# Building a helical interface around a target lysine

A lysine projects from a helix of our target, offering a hydrocarbon stem to lie against and a charged tip for hydrogen bonds. The target is a ClbS/DfsB family four-helix bundle protein from Candidatus Saccharibacteria, and the binder is a 75-residue minibinder. Every structure and binding effect here is computed, not measured.

Target sequence: MPIPAHKSALQHAIRHECAALWPLLEAAAPWADELVLPGQIKGTMMNPHQLASYLLGWATTVLEWGSEYHQTHMVPTIITTGYGAVAQKFYMQYADIAYGAVLTKLDEAVAAIDQLIEQTSEDDLYRVVWYRTKTSGREYTMARIIELNTVAPLRNAHGRLRKAMEEREDEHATKRSFA

Starting binder: SLEEFIRRFEAMSPKRQRYALIFLAAFLLAGGDGDDDSENDQLAKFLKSLVGDPDINAALDFAIEFYRYIKKELQ

This is the structural model for those sequences.
């Protein structure tokens, strides 16, 4: 997928996907620990609490990488493997934090990412390579790393959560018609 | 050795055992570690930096060691 072409487009994409997802995150609150949806590893499951924790974990990681870059003027070491274990760790990290508080933290983290982008130059975002794949040599800029850990997961979360909630409503409609 | 991993696992509390199985399954299902020791060390350091809970971190350490053992034995 092509990334947003410039700084303001990236900020807009994050805001857009967050705004699309947010009503579903709020609507899921009554069954945040019960509703089952596909997890981050094919064949595994998660609930909305874990989904929000996953998003928060990556948003926080992006902020830490951005801060390290600005403080040291060196590209941070990013995570390029083990995403299943990372997801499990994020679930565990926020397991004892109430769903509403996780959402508040996520909202704050997304706003902080907007500020990170605002204070980062176009050259730093779009010309500095943060990661190069070993096999194909494909280059990933800071903007691409931000997009992969914000825009893409927010869009994916929206699709997964919408589908799971639709399936729940279909099940409830079926049970009411048999009553 | 496998016997040593089994003994270490059996000595864990049920809570730590649960975490160890979750992490081990995540590594096995996702192909979780990178191809070289440097990437695996960086992943381990990152994962341990996220939470200060000793049970989670001890379970993670065990799961990484056991996963590396399993991967080596399957080659």
């Amino acid at each position: 997928m092509p990334i947003p072409a410039h700084k303001s487009a990236l900020q807009h994409a994050i805001r857009h996907e967050c705004a699309a997802l947010w009503p579903l995150l709020e609507a899921a609150a009554p069954w945040a620990d019960e509703l089952v949806l596909p997890g981050q590893i094919k064949g595994t499951m998660m609930n909305p609490h874990q989904l929000a924790s996953y998003l928060l974990g990556w948003a926080t990681t992006v902020l830490e990488w951005g801060s390290e870059y600005h403080q040291t003027h060196m590209v941070p070491t990013i995570i390029t493997t083990g995403y299943g274990a990372v997801a499990q760790k994020f679930y565990m990290q926020y397991a004892d934090i109430a769903y509403g508080a996780v959402l508040t933290k996520l909202d704050e983290a997304v706003a902080a990412i907007d500020q990170l982008i605002e204070q980062t130059s176009e050259d730093d975002l779009y010309r500095v390579v943060w990661y190069r794949t070993k096999t194909s040599g494909r280059e990933y800029t800071m903007a691409r790393i931000i997009e992969l850990n914000t825009v893409a997961p927010l869009r994916n979360a929206h699709g997964r959560l919408r589908k799971a909630m639709e399936e729940r409503e279909d099940e409830h409609a079926t049970k009411r018609s048999f009553a | 050795s496998l016997e040593e991993f089994i003994r270490r696992f059996e000595a864990m509390s049920p809570k730590r055992q649960r975490y160890a199985l979750i992490f081990l399954a995540a590594f096995l299902l996702a192909g979780g570690d990178g191809d070289d020791d440097s990437e695996n060390d960086q992943l381990a350091k990152f994962l341990k930096s996220l939470v200060g809970d000793p049970d989670i971190n001890a379970a993670l350490d065990f799961a990484i060691e056991f996963y590396r053992y399993i991967k080596k034995e399957l080659q």

The lysine is target K89, which binder helices 2, 3 and 4 all reach. Replacements always belong to the binder, and each design is compared with the working design, the best so far.

## Design 1: Y19W

Y19, in binder helix 2, rests against target M92. Honestly, the Y19W mutant looks like a big step backward in the prediction. No reliable bound structure emerges; the larger indole may not fit beside the methionine.

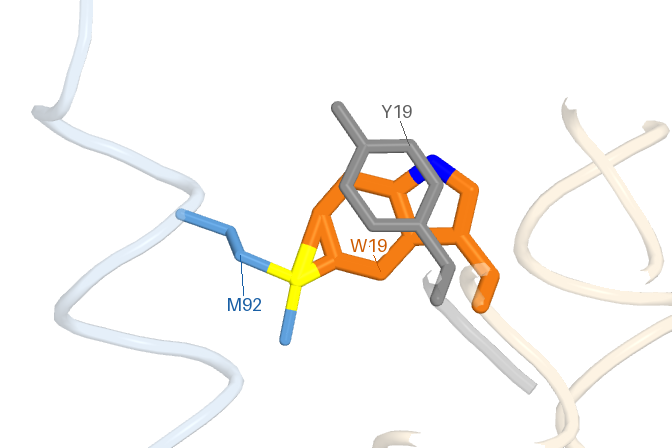
Y19W beside target M92, with the old side chain gray, the new one orange and target residues blue. These views use one predicted model apiece and draw its polar contacts as dashes; some don't hold up in repeat predictions, and the text doesn't count them.

## Design 2: F27L/L43I

F27 in helix 2 covers target A85, while L43 in helix 3 meets target I79 and G82. Where F27L/L43I is made, predicted affinity drops sharply. The binder's placement becomes uncertain. Both replacements stay hydrophobic, suggesting that shape matters at one position or both.

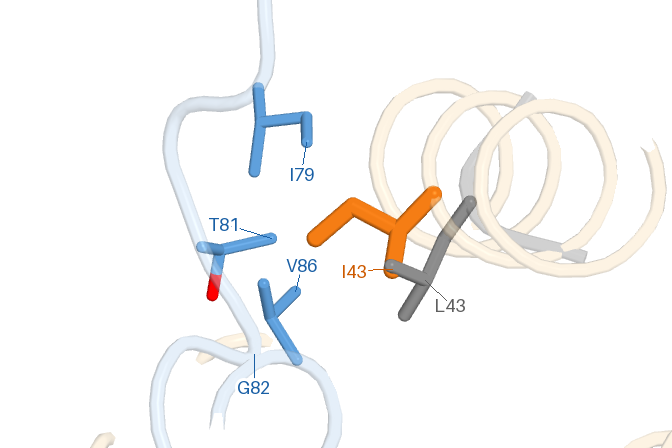
L43I near target I79, T81, G82 and V86.

## Design 3: I56V

I56, in helix 4, lies against target K89 and M92. On this prediction, I56V would make binding weaker. The complex is poorly defined; valine, one carbon smaller, may fall short of these partners.

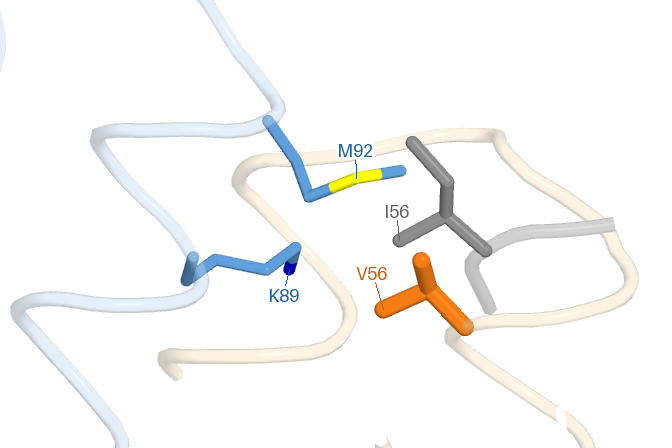
I56V with target K89 and M92.

## Design 4: F27S/F46Y/V51K

F27 covers target A85, F46 in helix 3 nestles among target T61, I79 and V86, and loop residue V51 grazes target K89 and Q93. The variant's predicted grip loosens. With no dependable structure, lost ring contact, an awkward hydroxyl and repulsion between lysines all remain possible causes.

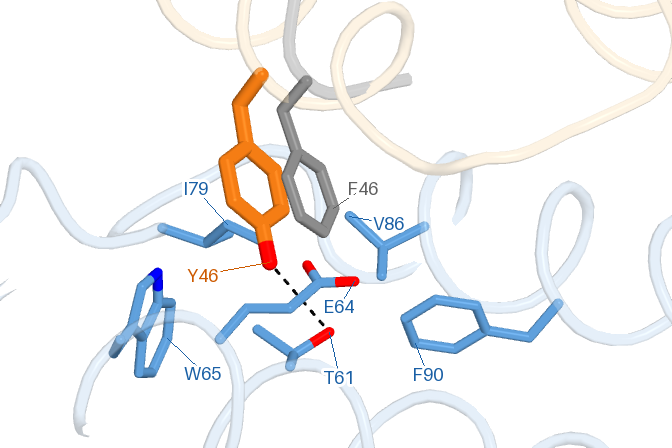
F46Y among target T61, I79, V86 and F90.

## Design 5: A26N/L43F/N57Y

A26 in helix 2 contacts target A85, L43 meets target I79 and G82, and N57 in helix 4 hydrogen-bonds to target K89. This mutant looks like a major setback for predicted binding. Its position is unresolved. Every replacement adds bulk, so crowding is plausible.

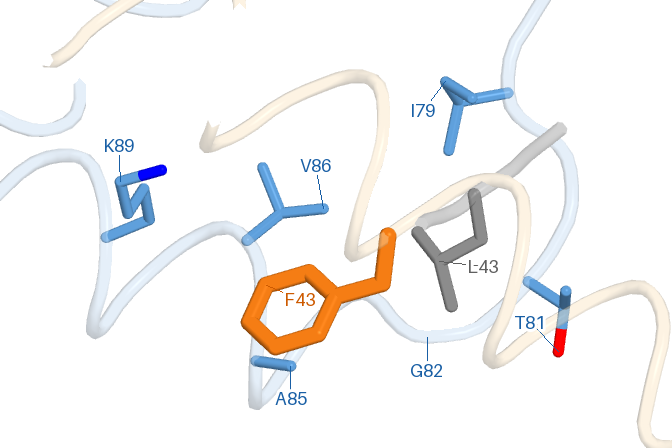
L43F, overlaid on the earlier pose, near target I79, G82 and V86.

## Design 6: F23Y/A26V/L50A

F23 in helix 2 spans target Q88, K89 and M92, A26 faces target A85, and L50 in helix 3 touches target K89 and F90. With these replacements, computed affinity slips. No clear arrangement results; trimming L50 could uncover the lysine's stem, though either other change could contribute.

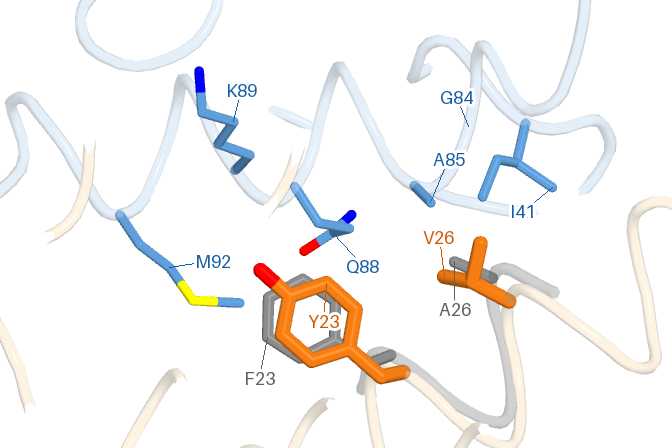
F23Y and A26V near target A85, Q88, K89 and M92.

## Design 7: I56Q

We return to I56, against target K89 and M92. On this prediction, I56Q would make binding stronger, and it enters the working design.

Q56 keeps the M92 contact and hydrogen-bonds to K89. Glutamine probably suits this spot because its methylene groups can rest on methionine while its amide reaches the lysine. Binder F46 also gains contact with target F90, although binder N57 and the L47 backbone lose their hydrogen bonds to K89.

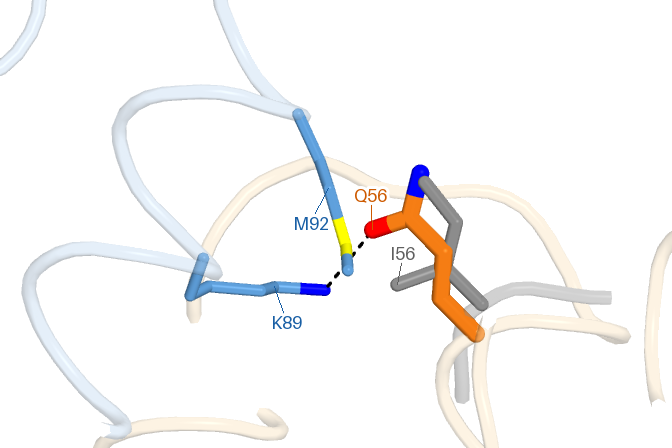
I56Q with target K89 and M92.

## Design 8: L47G

L47, in helix 3, covers target A85, V86 and K89. The modelled grip of the L47G variant loosens greatly. No convincing complex remains. Glycine removes the side chain and favors helices poorly, so it probably both opens a gap and unsettles the helix.

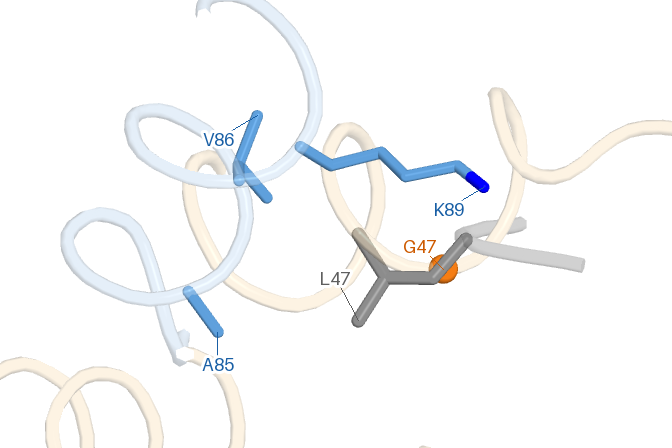
L47G, overlaid on the earlier pose, with target A85, V86 and K89.

## Design 9: E39K/Q56N

E39 in helix 3 now only brushes target T80, T81, Y131 and K134; Q56 bonds to target K89 and touches M92. The prediction makes this mutant a large step backward. The binding geometry is uncertain. K39 may repel target K134, and asparagine may lack glutamine's reach.

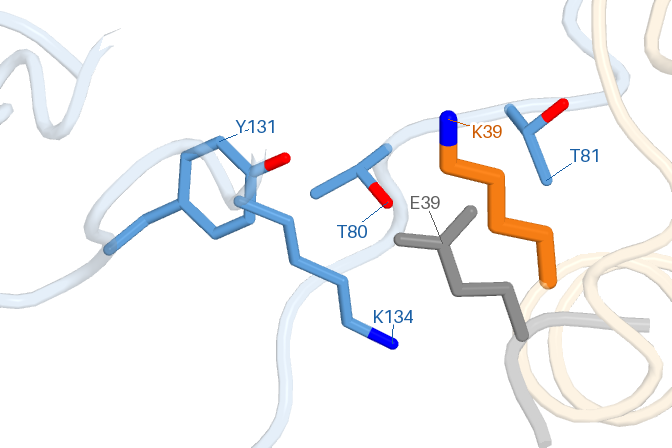
E39K, overlaid on the earlier pose, near target T81, Y131 and K134.

## Design 10: A26V/E39K/L43E

A26 faces target A85, E39 lies near target K134, and L43 now rests on target T81 and G82. Where these replacements are made, expected affinity falls steeply. The binder finds no trustworthy position. Burying glutamate in place of leucine could be costly, but the other replacements are also suspects.

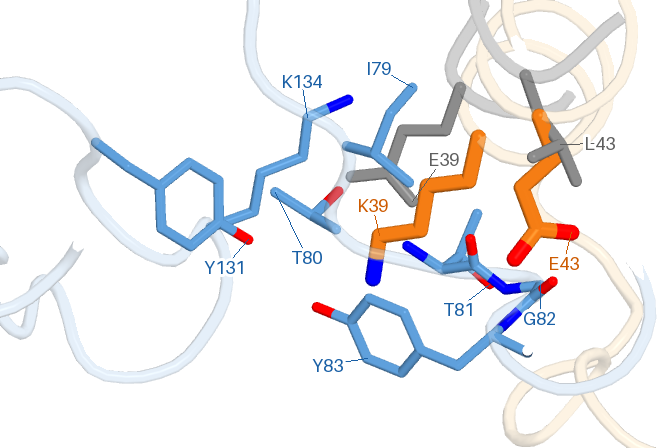
L43E and E39K, overlaid on the earlier pose, near target T81, G82 and K134.

## Design 11: Y19K/F23N/A26L

Along helix 2, Y19 touches target M92, F23 touches target K89 and M92, and A26 touches target A85. On this prediction, the combination would make binding much weaker. No well-defined interface survives, perhaps because the aromatic cover over M92 disappears while leucine crowds A85.

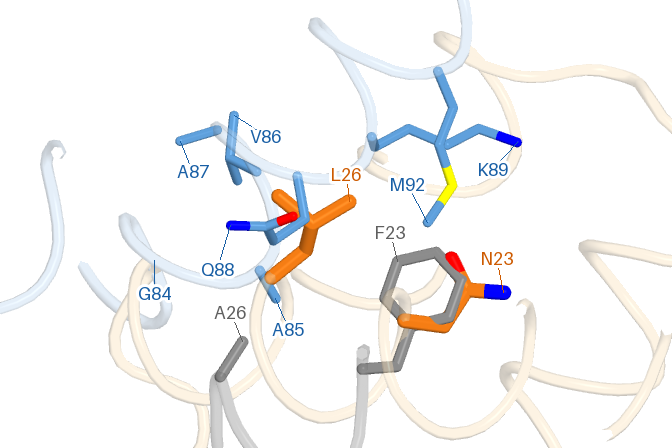
F23N and A26L, overlaid on the earlier pose, near target A85, K89 and M92.

## Design 12: F46N/G52A

F46 sits among target T61, I79, V86 and F90, while loop residue G52 skims target K89. The variant's computed grip loosens markedly. Its placement is unreliable. Asparagine probably fills this largely nonpolar pocket poorly, though alanine could also strain the loop.

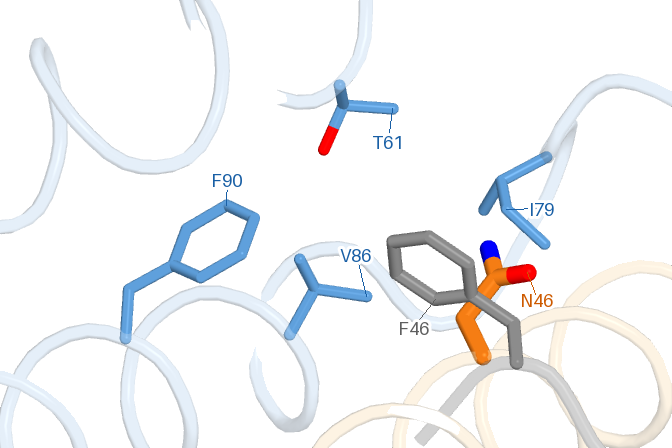
F46N, overlaid on the earlier pose, among target T61, I79, V86 and F90.

## Design 13: A30K/L43Y/L47N

A30 in helix 2 grazes target I41, L43 meets target T81 and G82, and L47 covers target A85, V86 and K89. Honestly, this mutant looks far worse in the model. No settled complex appears. Losing L47's hydrophobic surface would fit design 8, but the larger K30 and Y43 might also interfere.

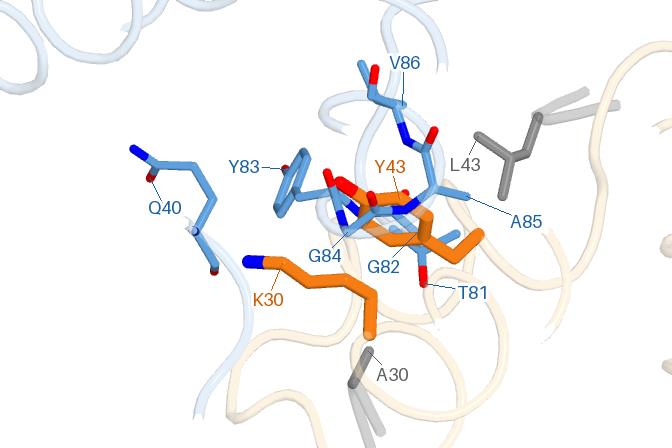
L43Y and A30K, overlaid on the earlier pose, near target Q40, T81, G82 and A85.

## Design 14: D33E/D36E/V51S

In the binder's loops, D33 has no steady partner, D36 forms a salt bridge with target K134, and V51 grazes target K89 and Q93. With these replacements, predicted affinity climbs, and all three join the working design.

E36 keeps the salt bridge, E33 brushes target T81, and S51 lightly touches K89. Binder N57 regains its hydrogen bond to K89. A longer acid or a more polar loop may help, but we cannot credit any one replacement.

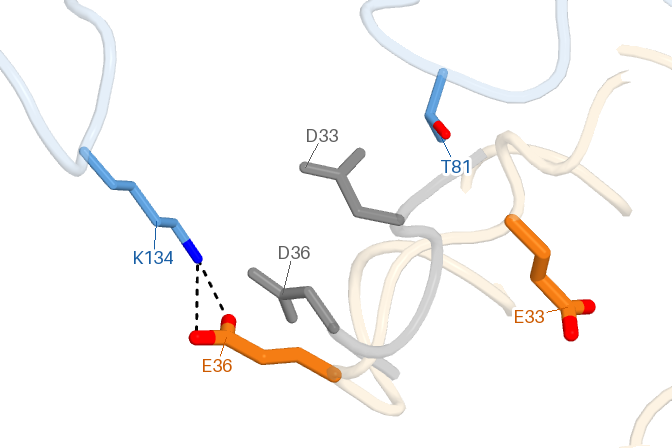
D36E and D33E near target T81 and K134.

## Design 15: E33P/A44M

E33 brushes target T81, and A44 in helix 3 has no lasting target contact. On this prediction, E33P/A44M would make binding stronger, so both are carried forward.

P33 still only skims T81, and M44 finds no steady partner, so their own contacts do not explain the gain. Elsewhere, binder F23 regains target Q88 and the S51 backbone bonds to target K89, while a backbone bond between binder G32 and target G82 disappears. The effect may be indirect, perhaps through a stiffer loop.

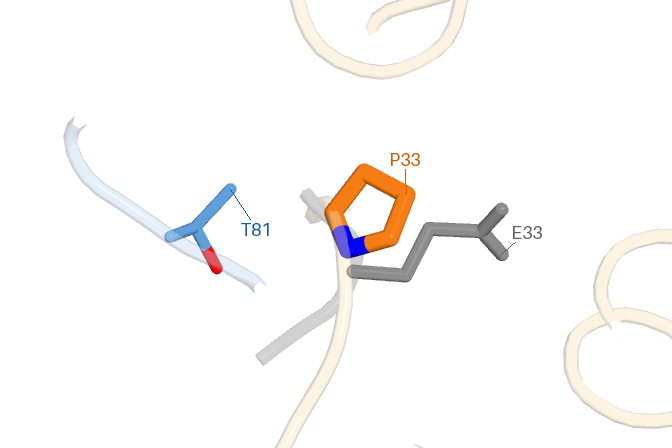
E33P beside target T81.

## Design 16: I22V/L50V

I22 in helix 2 lies against target Q88 and M92, and L50 against target K89 and F90. The predicted grip of this variant loosens greatly.

Both valines keep those partners, but binder F23 loses Q88 and the binder G32 backbone loses a hydrogen bond to target T81. Shorter side chains may reach the same residues yet fit less snugly.

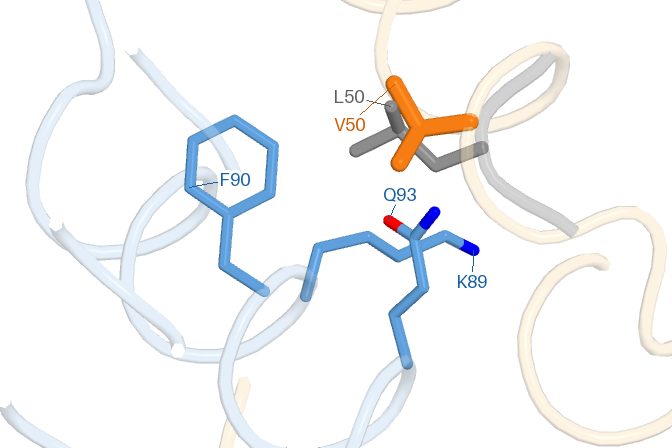
L50V near target K89, F90 and Q93.

## Design 17: F46Y/L60M

F46 contacts target T61, I79 and V86, while L60 in helix 4 grazes target K89. This mutant looks like a big step backward for predicted binding.

Y46 hydrogen-bonds to T61 and keeps I79 but loses V86; M60 brushes target A85 instead of K89. Binder S51 trades its backbone bond to K89 for a side-chain one, and binder N57 loses its bond. The hydroxyl may shift the ring at the expense of nonpolar contact, although L60M could share the blame.

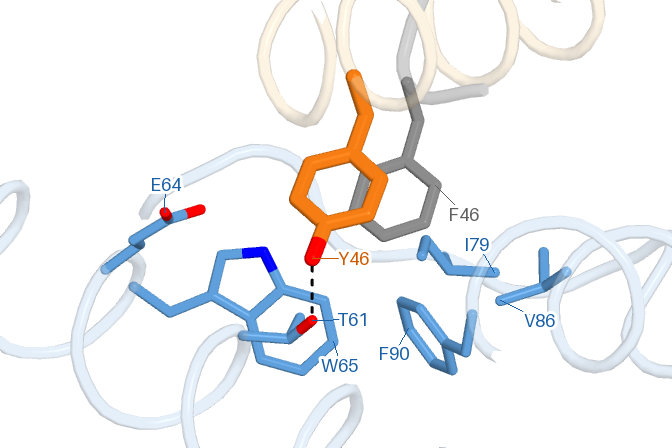
F46Y among target T61, I79, V86 and F90.

## What the predictions favor

The overall best is design 15, carrying D33P/D36E/A44M/V51S/I56Q relative to the start. It is predicted to bind far better than the starting binder, with a confidently modelled interface.

Final binder: SLEEFIRRFEAMSPKRQRYALIFLAAFLLAGGPGDEDSENDQLMKFLKSLSGDPDQNAALDFAIEFYRYIKKELQ

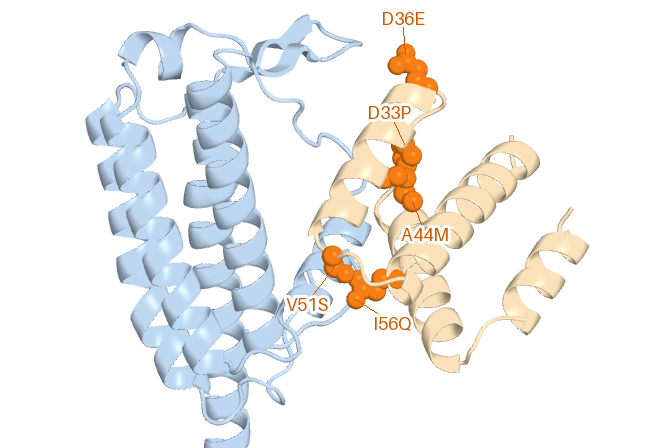
The final complex, with the target pale blue, the binder pale orange and side chains that differ from the start as orange spheres.

The predictions favor hydrophobic cover along the target helix from A85 to M92, supplied by binder Y19, I22, F23, F27, L47 and L50, with a small A26. Binder F46 fills the pocket of target T61, I79 and V86, and L43 lies over target T81 and G82. They also favor neutral hydrogen-bond partners for target K89, from binder Q56, N57 and the backbone at 47 and 51, and an acid at binder position 36 for target K134.

Single replacements argue against tryptophan at binder position 19, valine at 56 and glycine at 47. Combined replacements suggest, less firmly, avoiding bulk at 26, lysine at 39, polar groups at 46, and shortening or reshaping the hydrophobic residues at 22, 43 and 50.